# Antibody Fv designs against an allene oxide cyclase barrel-like protein

The target was an allene oxide cyclase barrel-like domain-containing protein from Streptomyces, possibly only one domain of it. The site was a stretch of strands and adjoining loops that mixed hydrophobic and charged side chains.

Target sequence: MDGSGPAPDDLLSLLDVSLHTEERGRIGVPLEDGAEPLVVAEGTVVSLGLTFRLGDAVDGLVFEEEHTRDGRVVDRTRTVLGGFRRGGPYEVWLPPRRLPIGRAHCGLYRVGGRLTDGSGRELARTGHRLRLVHVGATPPPRPTTPPRPAPPSRPAPLTRPAPGA

Starting Fv: VH: QVQLVQSGAEVKKPGASVKVSCKASGYTFTNYYMHWVRQAPGQGLEWMGYIDPDDGDTSYHQNFKDRVTMTRDTSISTAYMELSRLRSDDTAVYYCARHHQVIIRKENDIIWGQGTTVTVSS VL: DIVMSQSPSSLSASVGDRVTITCKSSQSYSKLDPRDLYIAWYQQKPGKSPKLLIYWAFFWDSGVPDRFSGSGSGTDFTLTISSLQPEDFATYYCQQFYGGWTFGQGTKLEIK

Predicted structure:
């Protein structure tokens, strides 16, 4: 029918969200409500990573992201991820961004995201908080995560998410 | 599997035109820019321009603007690059390349065709 | 017009060496200018299409060995191979891809 029934829960299964930094550091993005903000220094180059599985092919997968500060949207991006066949898991890293520099930009942000298909149907949501800190006040801890193993060279069979760090 | 398959080698005389095709498969053709790059023997990579396959909009490098035409046929997921008024220094391998905005693990993030050798000789 | 200037033009090194290839943009970028993130590095072997190594300045392509890394900002960018292997014999190109694409002239790496 013309979209009147609920979409299957497994059309897109979001398995992991991570933040990748310029020095190959990975910061896990907690999926639960009430998680502490991710603390990142101003000017850090970051890329949001999404790991997901598809129960059917998706044409024109899009990720939309908003940064909100003090209840106002201060940044909005739209990234076409493209078409994907049924299966996965797929791991996709968004175009990297340099976080703002300057005391005026430091503080708490809400970062929200939506995965949609080519018709605009919402397939998944992401959300986390980010605390942007000024360099020279209190240096943030550097990620010390060891390098991750290379992923398999072909589309993987079904896998569970890697254990937490 | 994402692939870009280009047409075969061409031998042309100066003053002629050549039209190279690039057939895309494994993805939604109209969602990504298609770039064209050439490489003369023993030389580096030279960007020629791109086409947006969705609406046919193009952007050409200044050095080719008067001689290059990039087109596409969305019904067969194929991009074309035509270079006119060929000179001997147009002898090169011509590549199509799809730019991907994101890093997709387990796949190449920029996909290249296999290249099309164009030889321009008297 | 942006020019990407690579150095050295050619290089001979032994297996196990650390190799650094540099690329300099004719356009100066501040750290707030997004164009210093629009950098890629390629490896190309004779008769083959270029192979992407580093995308977005620092982020490696899938399947690229850990010995390859990218760094830099502003006008100066580097590709480092931390321990050279026999299969690393190739020509290496930097690229700026903000808007139109601009390639460096290449660095030929020969392994003794």

The strands included E22, V45, E91, W93 and R98, and the loops R24, F84, P95 and P96. Target residues carry no prefix, while H: and L: mark the binder's heavy and light chains, each numbered sequentially rather than by an antibody scheme.

All structures and binding changes were computed predictions, not experimental observations. Each design was compared with the baseline, the best design up to that point, and its substitutions were dropped unless stated otherwise.

## The light-chain loops and CDR-H3

Design 1 combined K to W at position H:106 with F to H at position L:58. The CDR-H3 lysine had no stable target contact, while the CDR-L2 phenylalanine lay against E22 and V45. The result was a large predicted loss. No reliable pose emerged; the more polar histidine may have covered V45 poorly, though the bulky tryptophan could also have been responsible.

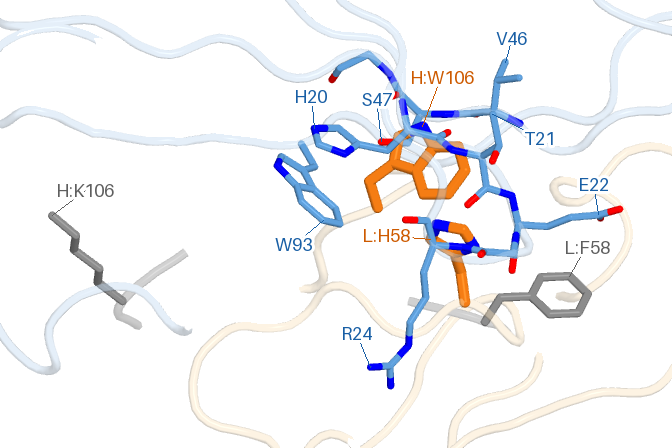
K to W at H:106 and F to H at L:58 are overlaid on the baseline pose near E22, R24 and W93, with old side chains gray, new ones orange and target residues blue. Here and below, any dashes link polar atoms that lie close in one sampled model; the description keeps to bonds found in a majority of the models.

Design 2 made three substitutions: K to G at position H:106, K to G at position L:31 and L to V at position L:32. Only L:K31, in CDR-L1, had a consistent target neighbor, the similarly charged R98. The set was computed to be unfavorable. The complex could not be placed with confidence, but the glycines may have loosened their loops enough to outweigh any relief of repulsion.

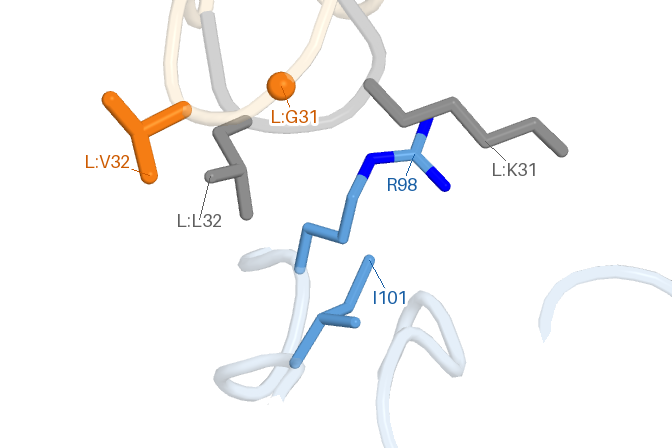
K to G at L:31 and L to V at L:32 are overlaid on the baseline pose beside R98 and I101.

In design 3, L to F at position L:32 accompanied F to L at position L:59. The leucine had no regular partner, whereas L:F59 rested on V45, W93 and P96. A predicted loss followed, with no dependable pose. A flat ring suits tryptophan and proline surfaces, and leucine probably matched them less well.

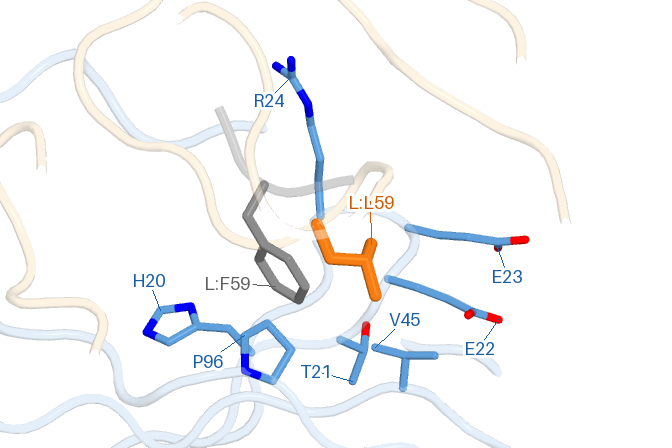
F to L at L:59 is overlaid on the baseline pose near H20, V45 and P96.

Design 4 carried T to K at position H:28, V to W at position H:102 and F to N at position L:58. The threonine had grazed D59 and G83, the valine sat against V92 and P95, and the phenylalanine covered E22 and V45. The predicted loss was large, and the geometry was uncertain. Plausibly, tryptophan crowded the valine's space or asparagine gave up hydrophobic contact.

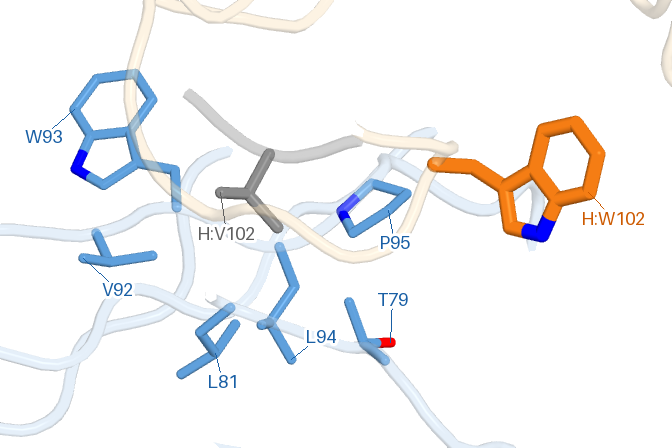
V to W at H:102 is overlaid on the baseline pose among L81, V92 and P95.

Design 5 paired I to R at position H:103 with F to Y at position L:59. The isoleucine had lain against W93 and hydrogen-bonded to it backbone to backbone; the phenylalanine touched V45, W93 and P96. The pair was computed to be unfavorable. Without a trustworthy pose, one can only suspect that added charge or polarity suited the surface around W93 poorly.

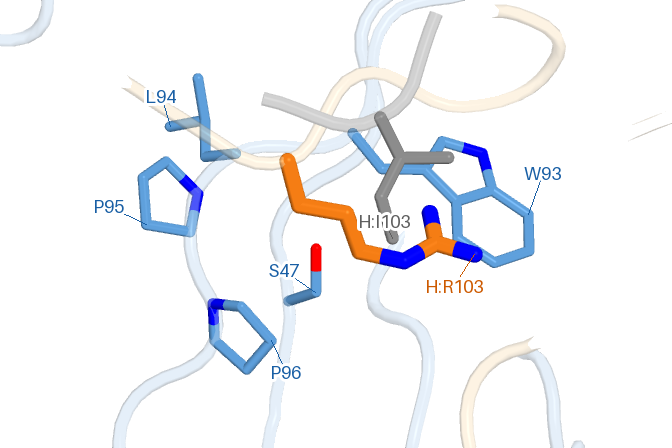
I to R at H:103 is overlaid on the baseline pose near S47, W93 and P96.

## The heavy-chain loops

Design 6 introduced N to L at position H:31, Y to A at position H:32 and I to F at position H:103, the neighbor of W93. The asparagine had brushed D59, G60 and G82, and the tyrosine L81, G82 and G83. This gave a predicted loss. No clear pose was available to distinguish crowding by phenylalanine from the cost of altering CDR-H1.

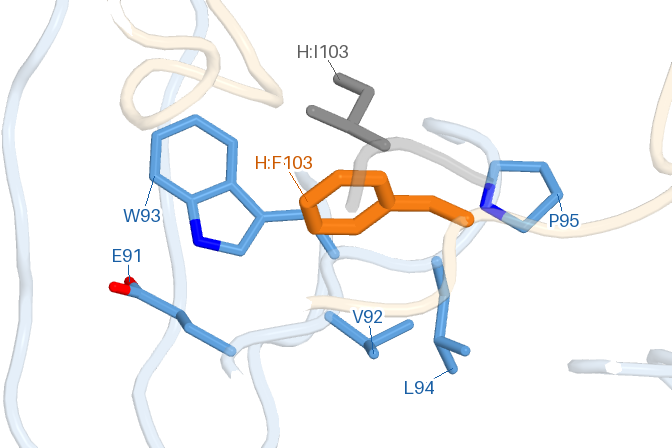
I to F at H:103 is overlaid on the baseline pose beside E91, W93 and P95.

Design 7 joined F to Y at position H:29 with Q to F at position H:101. The former had no lasting contact, and the glutamine only skimmed T79, V80 and P95. A large predicted gain made this the baseline. The pose shifted, H:F101 met L158, and H:I103 gained packing against P96, while H:Y29 still lacked a stable partner. Added hydrophobic contact was a likely reason, although neither substitution was tested alone.

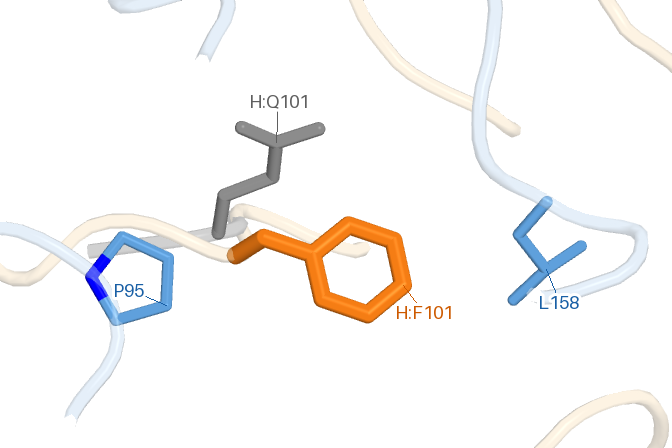
Q to F at H:101 is shown with P95 and L158, the old binder overlaid on the new pose.

Design 8 made V to M at position H:102 and R to D at position L:35. The valine had nestled among L81, V92 and P95, and the arginine had no persistent contact. The combination was computed to be strongly unfavorable and yielded no reliable pose. Like tryptophan earlier, methionine may have been too large, though the charge reversal could also have mattered.

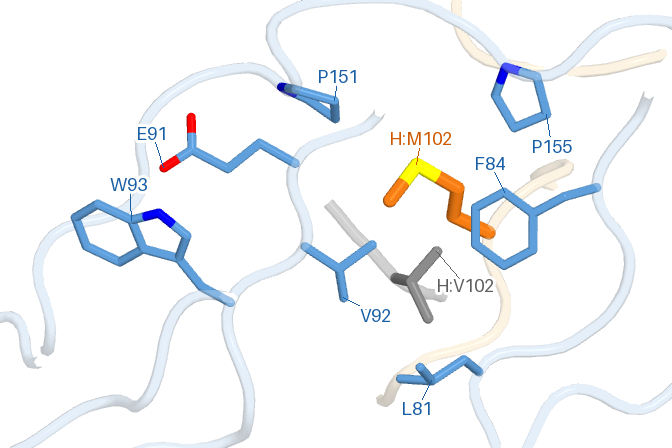
V to M at H:102 is shown with L81, F84, V92 and W93.

In design 9, F to R at position H:101 came with F to Y at position L:97. Both rings had touched L158, the heavy-chain one closely and the other faintly. The outcome was a large predicted loss. The binder adopted a different pose, in which H:R101 merely grazed P95 and L:Y97 had no stable contact. Losing nonpolar contact with L158 may have contributed.

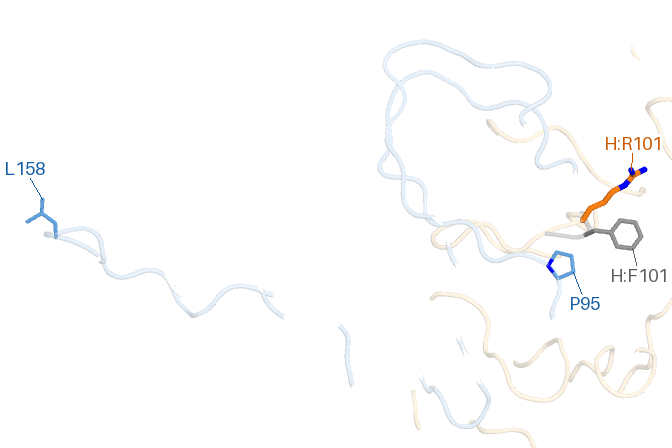
F to R at H:101 is shown with P95 and L158.

Design 10 altered CDR-H1 with N to Q at position H:31 and Y to E at position H:33. The asparagine had lightly touched G60, V80, G82 and R160, while the tyrosine leaned on L158. These were computed to be unfavorable. In a shifted pose, H:Q31 made only glancing contacts, H:E33 had no steady partner, and H:Y32 lost its hydrogen bond to the L81 backbone. Glutamate was probably a poor replacement for a ring beside leucine.

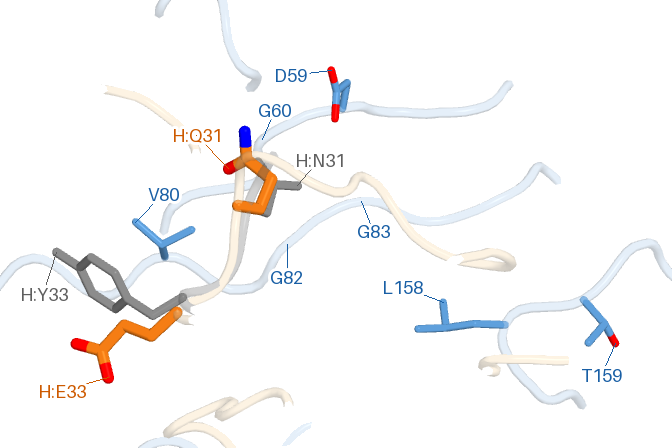
N to Q at H:31 and Y to E at H:33 are shown with D59, V80, G82 and L158.

## Around R98 and R24

Design 11 changed CDR-L1 through P to N at position L:34 and D to E at position L:36. The proline had no regular contact, and the aspartate formed a salt bridge with R98. The pair brought a predicted gain and was carried forward. L:N34 packed against R97 and hydrogen-bonded to the backbone of P96 and R98, while L:E36 kept the salt bridge. The new bonds may have outweighed the one between H:Y32 and L81, which was lost as the pose moved.

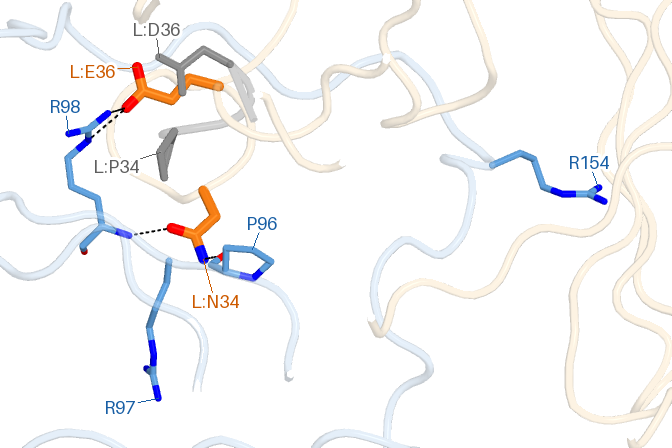
P to N at L:34 and D to E at L:36 are shown with P96, R97 and R98.

Design 12 combined F to Q at position H:101 with W to L at position L:60. The phenylalanine had rested on P157 and L158, and the tryptophan on R24 and W93. A large predicted loss resulted. In a shifted pose, H:Q101 met S153 and R154, with a backbone hydrogen bond to S153, but L:L60 found no stable partner. H:I103 lost its packing on P96, L:N34 its bond to P96, and L:F59 its packing on V45, suggesting that one or both removed rings had supported the wider interface.

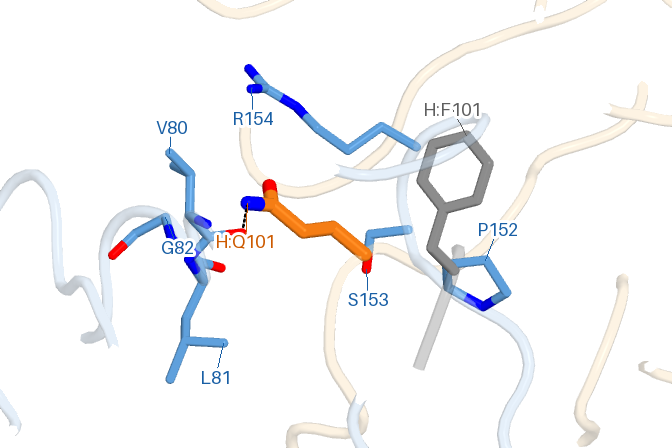
F to Q at H:101 is shown with L81, S153 and R154, the old binder overlaid on the new pose.

Design 13 carried W to E at position L:60 and Y to D at position L:98. The tryptophan had covered R24 and W93, whereas the tyrosine had no lasting contact. The design was computed to be strongly unfavorable, and its pose was unresolved. Glutamate could in principle pair with R24, but like leucine it lacked the broad ring that this surface seemed to prefer.

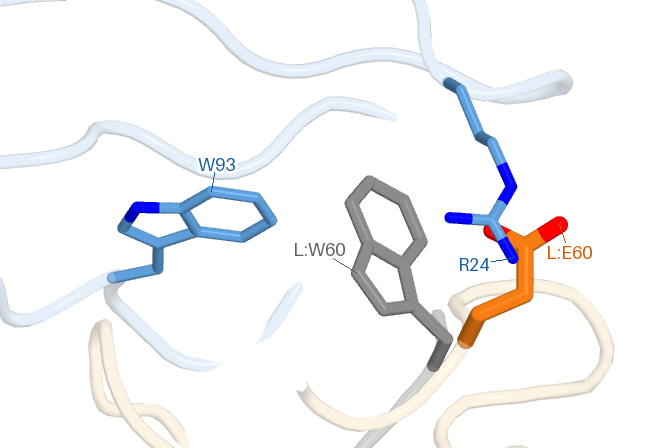
W to E at L:60 is overlaid on the baseline pose beside R24 and W93.

Design 14 brought together P to L at position H:53, K to D at position H:106 and E to D at position L:36. Only the glutamate had a steady partner, through its salt bridge with R98. With a predicted gain, all three entered the baseline. L:D36 kept the bridge, H:D106 brushed P89 and Y90, and H:L53 made no stable contact. As the pose shifted, H:V102 replaced H:H100 against L81, and L:N34 lost its bond to P96. These contacts did not clearly explain the gain.

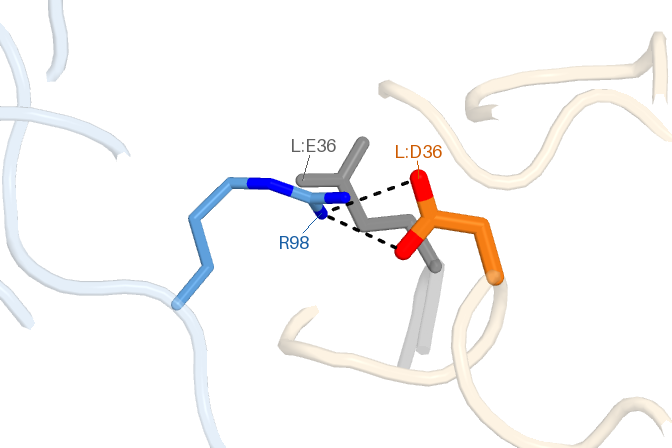
E to D at L:36 is shown with R98.

## The surface around W93 and P96

Design 15 paired I to V at position H:103 with D to L at position L:36. The isoleucine had spanned W93 and P96, and the aspartate was paired with R98. The predicted loss was large. H:V103 retained the packing and backbone bond with W93 but no longer reached P96, and the salt bridge disappeared. The shifted pose brought L:L32 onto I101 and took H:N31 off G82. Either the missing charge or the shorter side chain could have been costly.

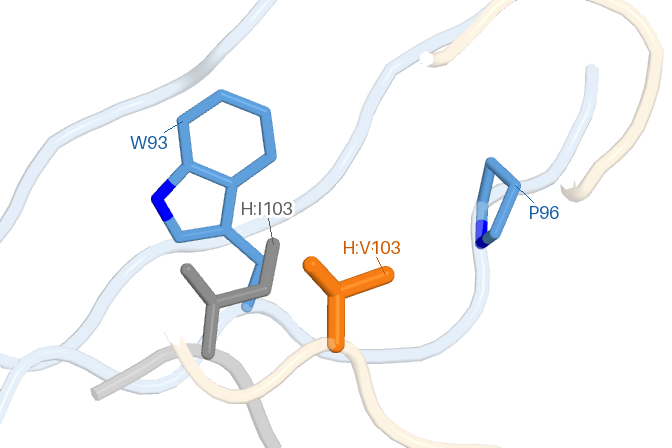
I to V at H:103 is shown with W93 and P96.

Design 16 made F to R at position H:101 and F to Y at position L:59. In this baseline H:F101 only skimmed P95, while L:F59 sat among H20, T21, V45, S47, W93 and P96. Together they were computed to be strongly unfavorable. H:R101 still skimmed P95, but L:Y59 kept only W93 and P96. The pose moved, parting H:I103 from P96 and L:W60 from R24, and new contacts, including a salt bridge from H:R105 to E91, apparently did not compensate. The tyrosine hydroxyl may have fitted poorly, although arginine at H:101 had also accompanied an earlier loss.

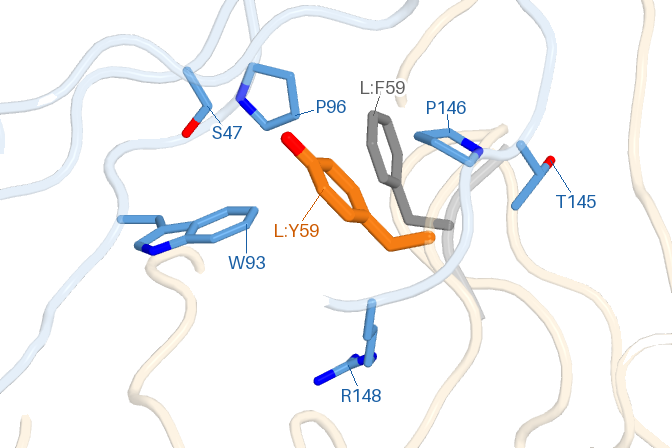
F to Y at L:59 is shown with S47, W93 and P96, the old binder overlaid on the new pose.

In design 17, N to V at position H:31 accompanied F to T at position L:59. The asparagine had lain against G82, and the phenylalanine filled the patch around V45 and W93. There was a predicted loss. In the shifted pose, H:V31 touched V80 and G82, L:T59 touched only R24, L:W60 moved from R24 to H20 and T21, and L:K31 gained a backbone hydrogen bond with R98. Threonine was probably too small to replace the ring.

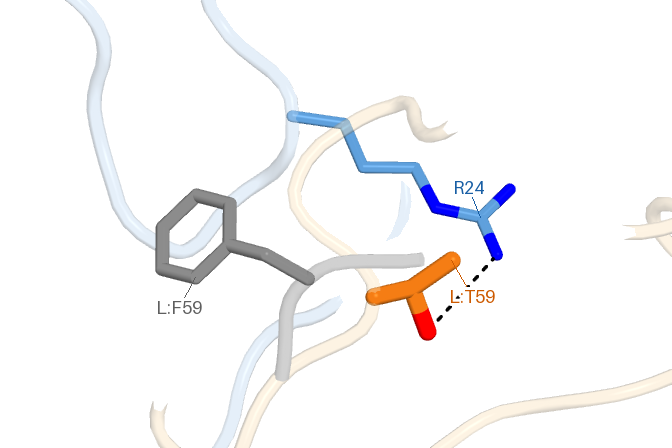
F to T at L:59 is shown with R24, the old binder overlaid on the new pose.

## The whole interface

Design 14 was the best overall, a large predicted gain over the start with a confidently modelled interface. It differed from the start by H:Y29, H:L53, H:F101, H:D106 and L:N34.

Final Fv: VH: QVQLVQSGAEVKKPGASVKVSCKASGYTYTNYYMHWVRQAPGQGLEWMGYIDLDDGDTSYHQNFKDRVTMTRDTSISTAYMELSRLRSDDTAVYYCARHHFVIIRDENDIIWGQGTTVTVSS VL: DIVMSQSPSSLSASVGDRVTITCKSSQSYSKLDNRDLYIAWYQQKPGKSPKLLIYWAFFWDSGVPDRFSGSGSGTDFTLTISSLQPEDFATYYCQQFYGGWTFGQGTKLEIK

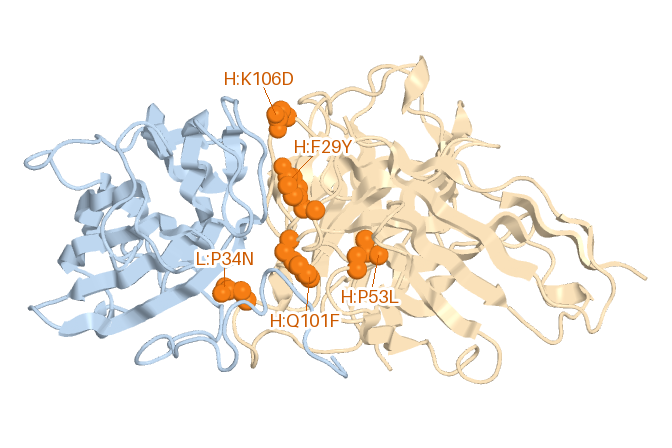
The final complex is shown with the target pale blue, the binder pale orange and the side chains that differ from the start as orange spheres.

The predictions favored a CDR-H3 that paired with the target's strand, H:I103 bonding to W93 and H:R105 to E91 through their backbones, with compact, branched hydrophobic side chains at H:102 and H:103. They also favored an aromatic CDR-L2: L:W56 on P95 and P96, L:F58 on E22 and V45, L:F59 between V45 and W93, and L:W60 on R24 and W93.

Near R98, the favored designs had an acid at L:36, either aspartate or glutamate, and an asparagine at L:34 that bonded to the target backbone. In the final model H:Y29 lay on G83 and F84, and H:D52 paired with R160. Phenylalanine was also preferred at H:101, although its changing contacts left the reason uncertain.

The predictions argued against enlarging H:V102, replacing H:I103, removing the charge at L:36, or exchanging the rings at L:58, L:59 and L:60 for smaller or more polar side chains. Because every design changed several positions, each of these preferences remained an inference from combinations.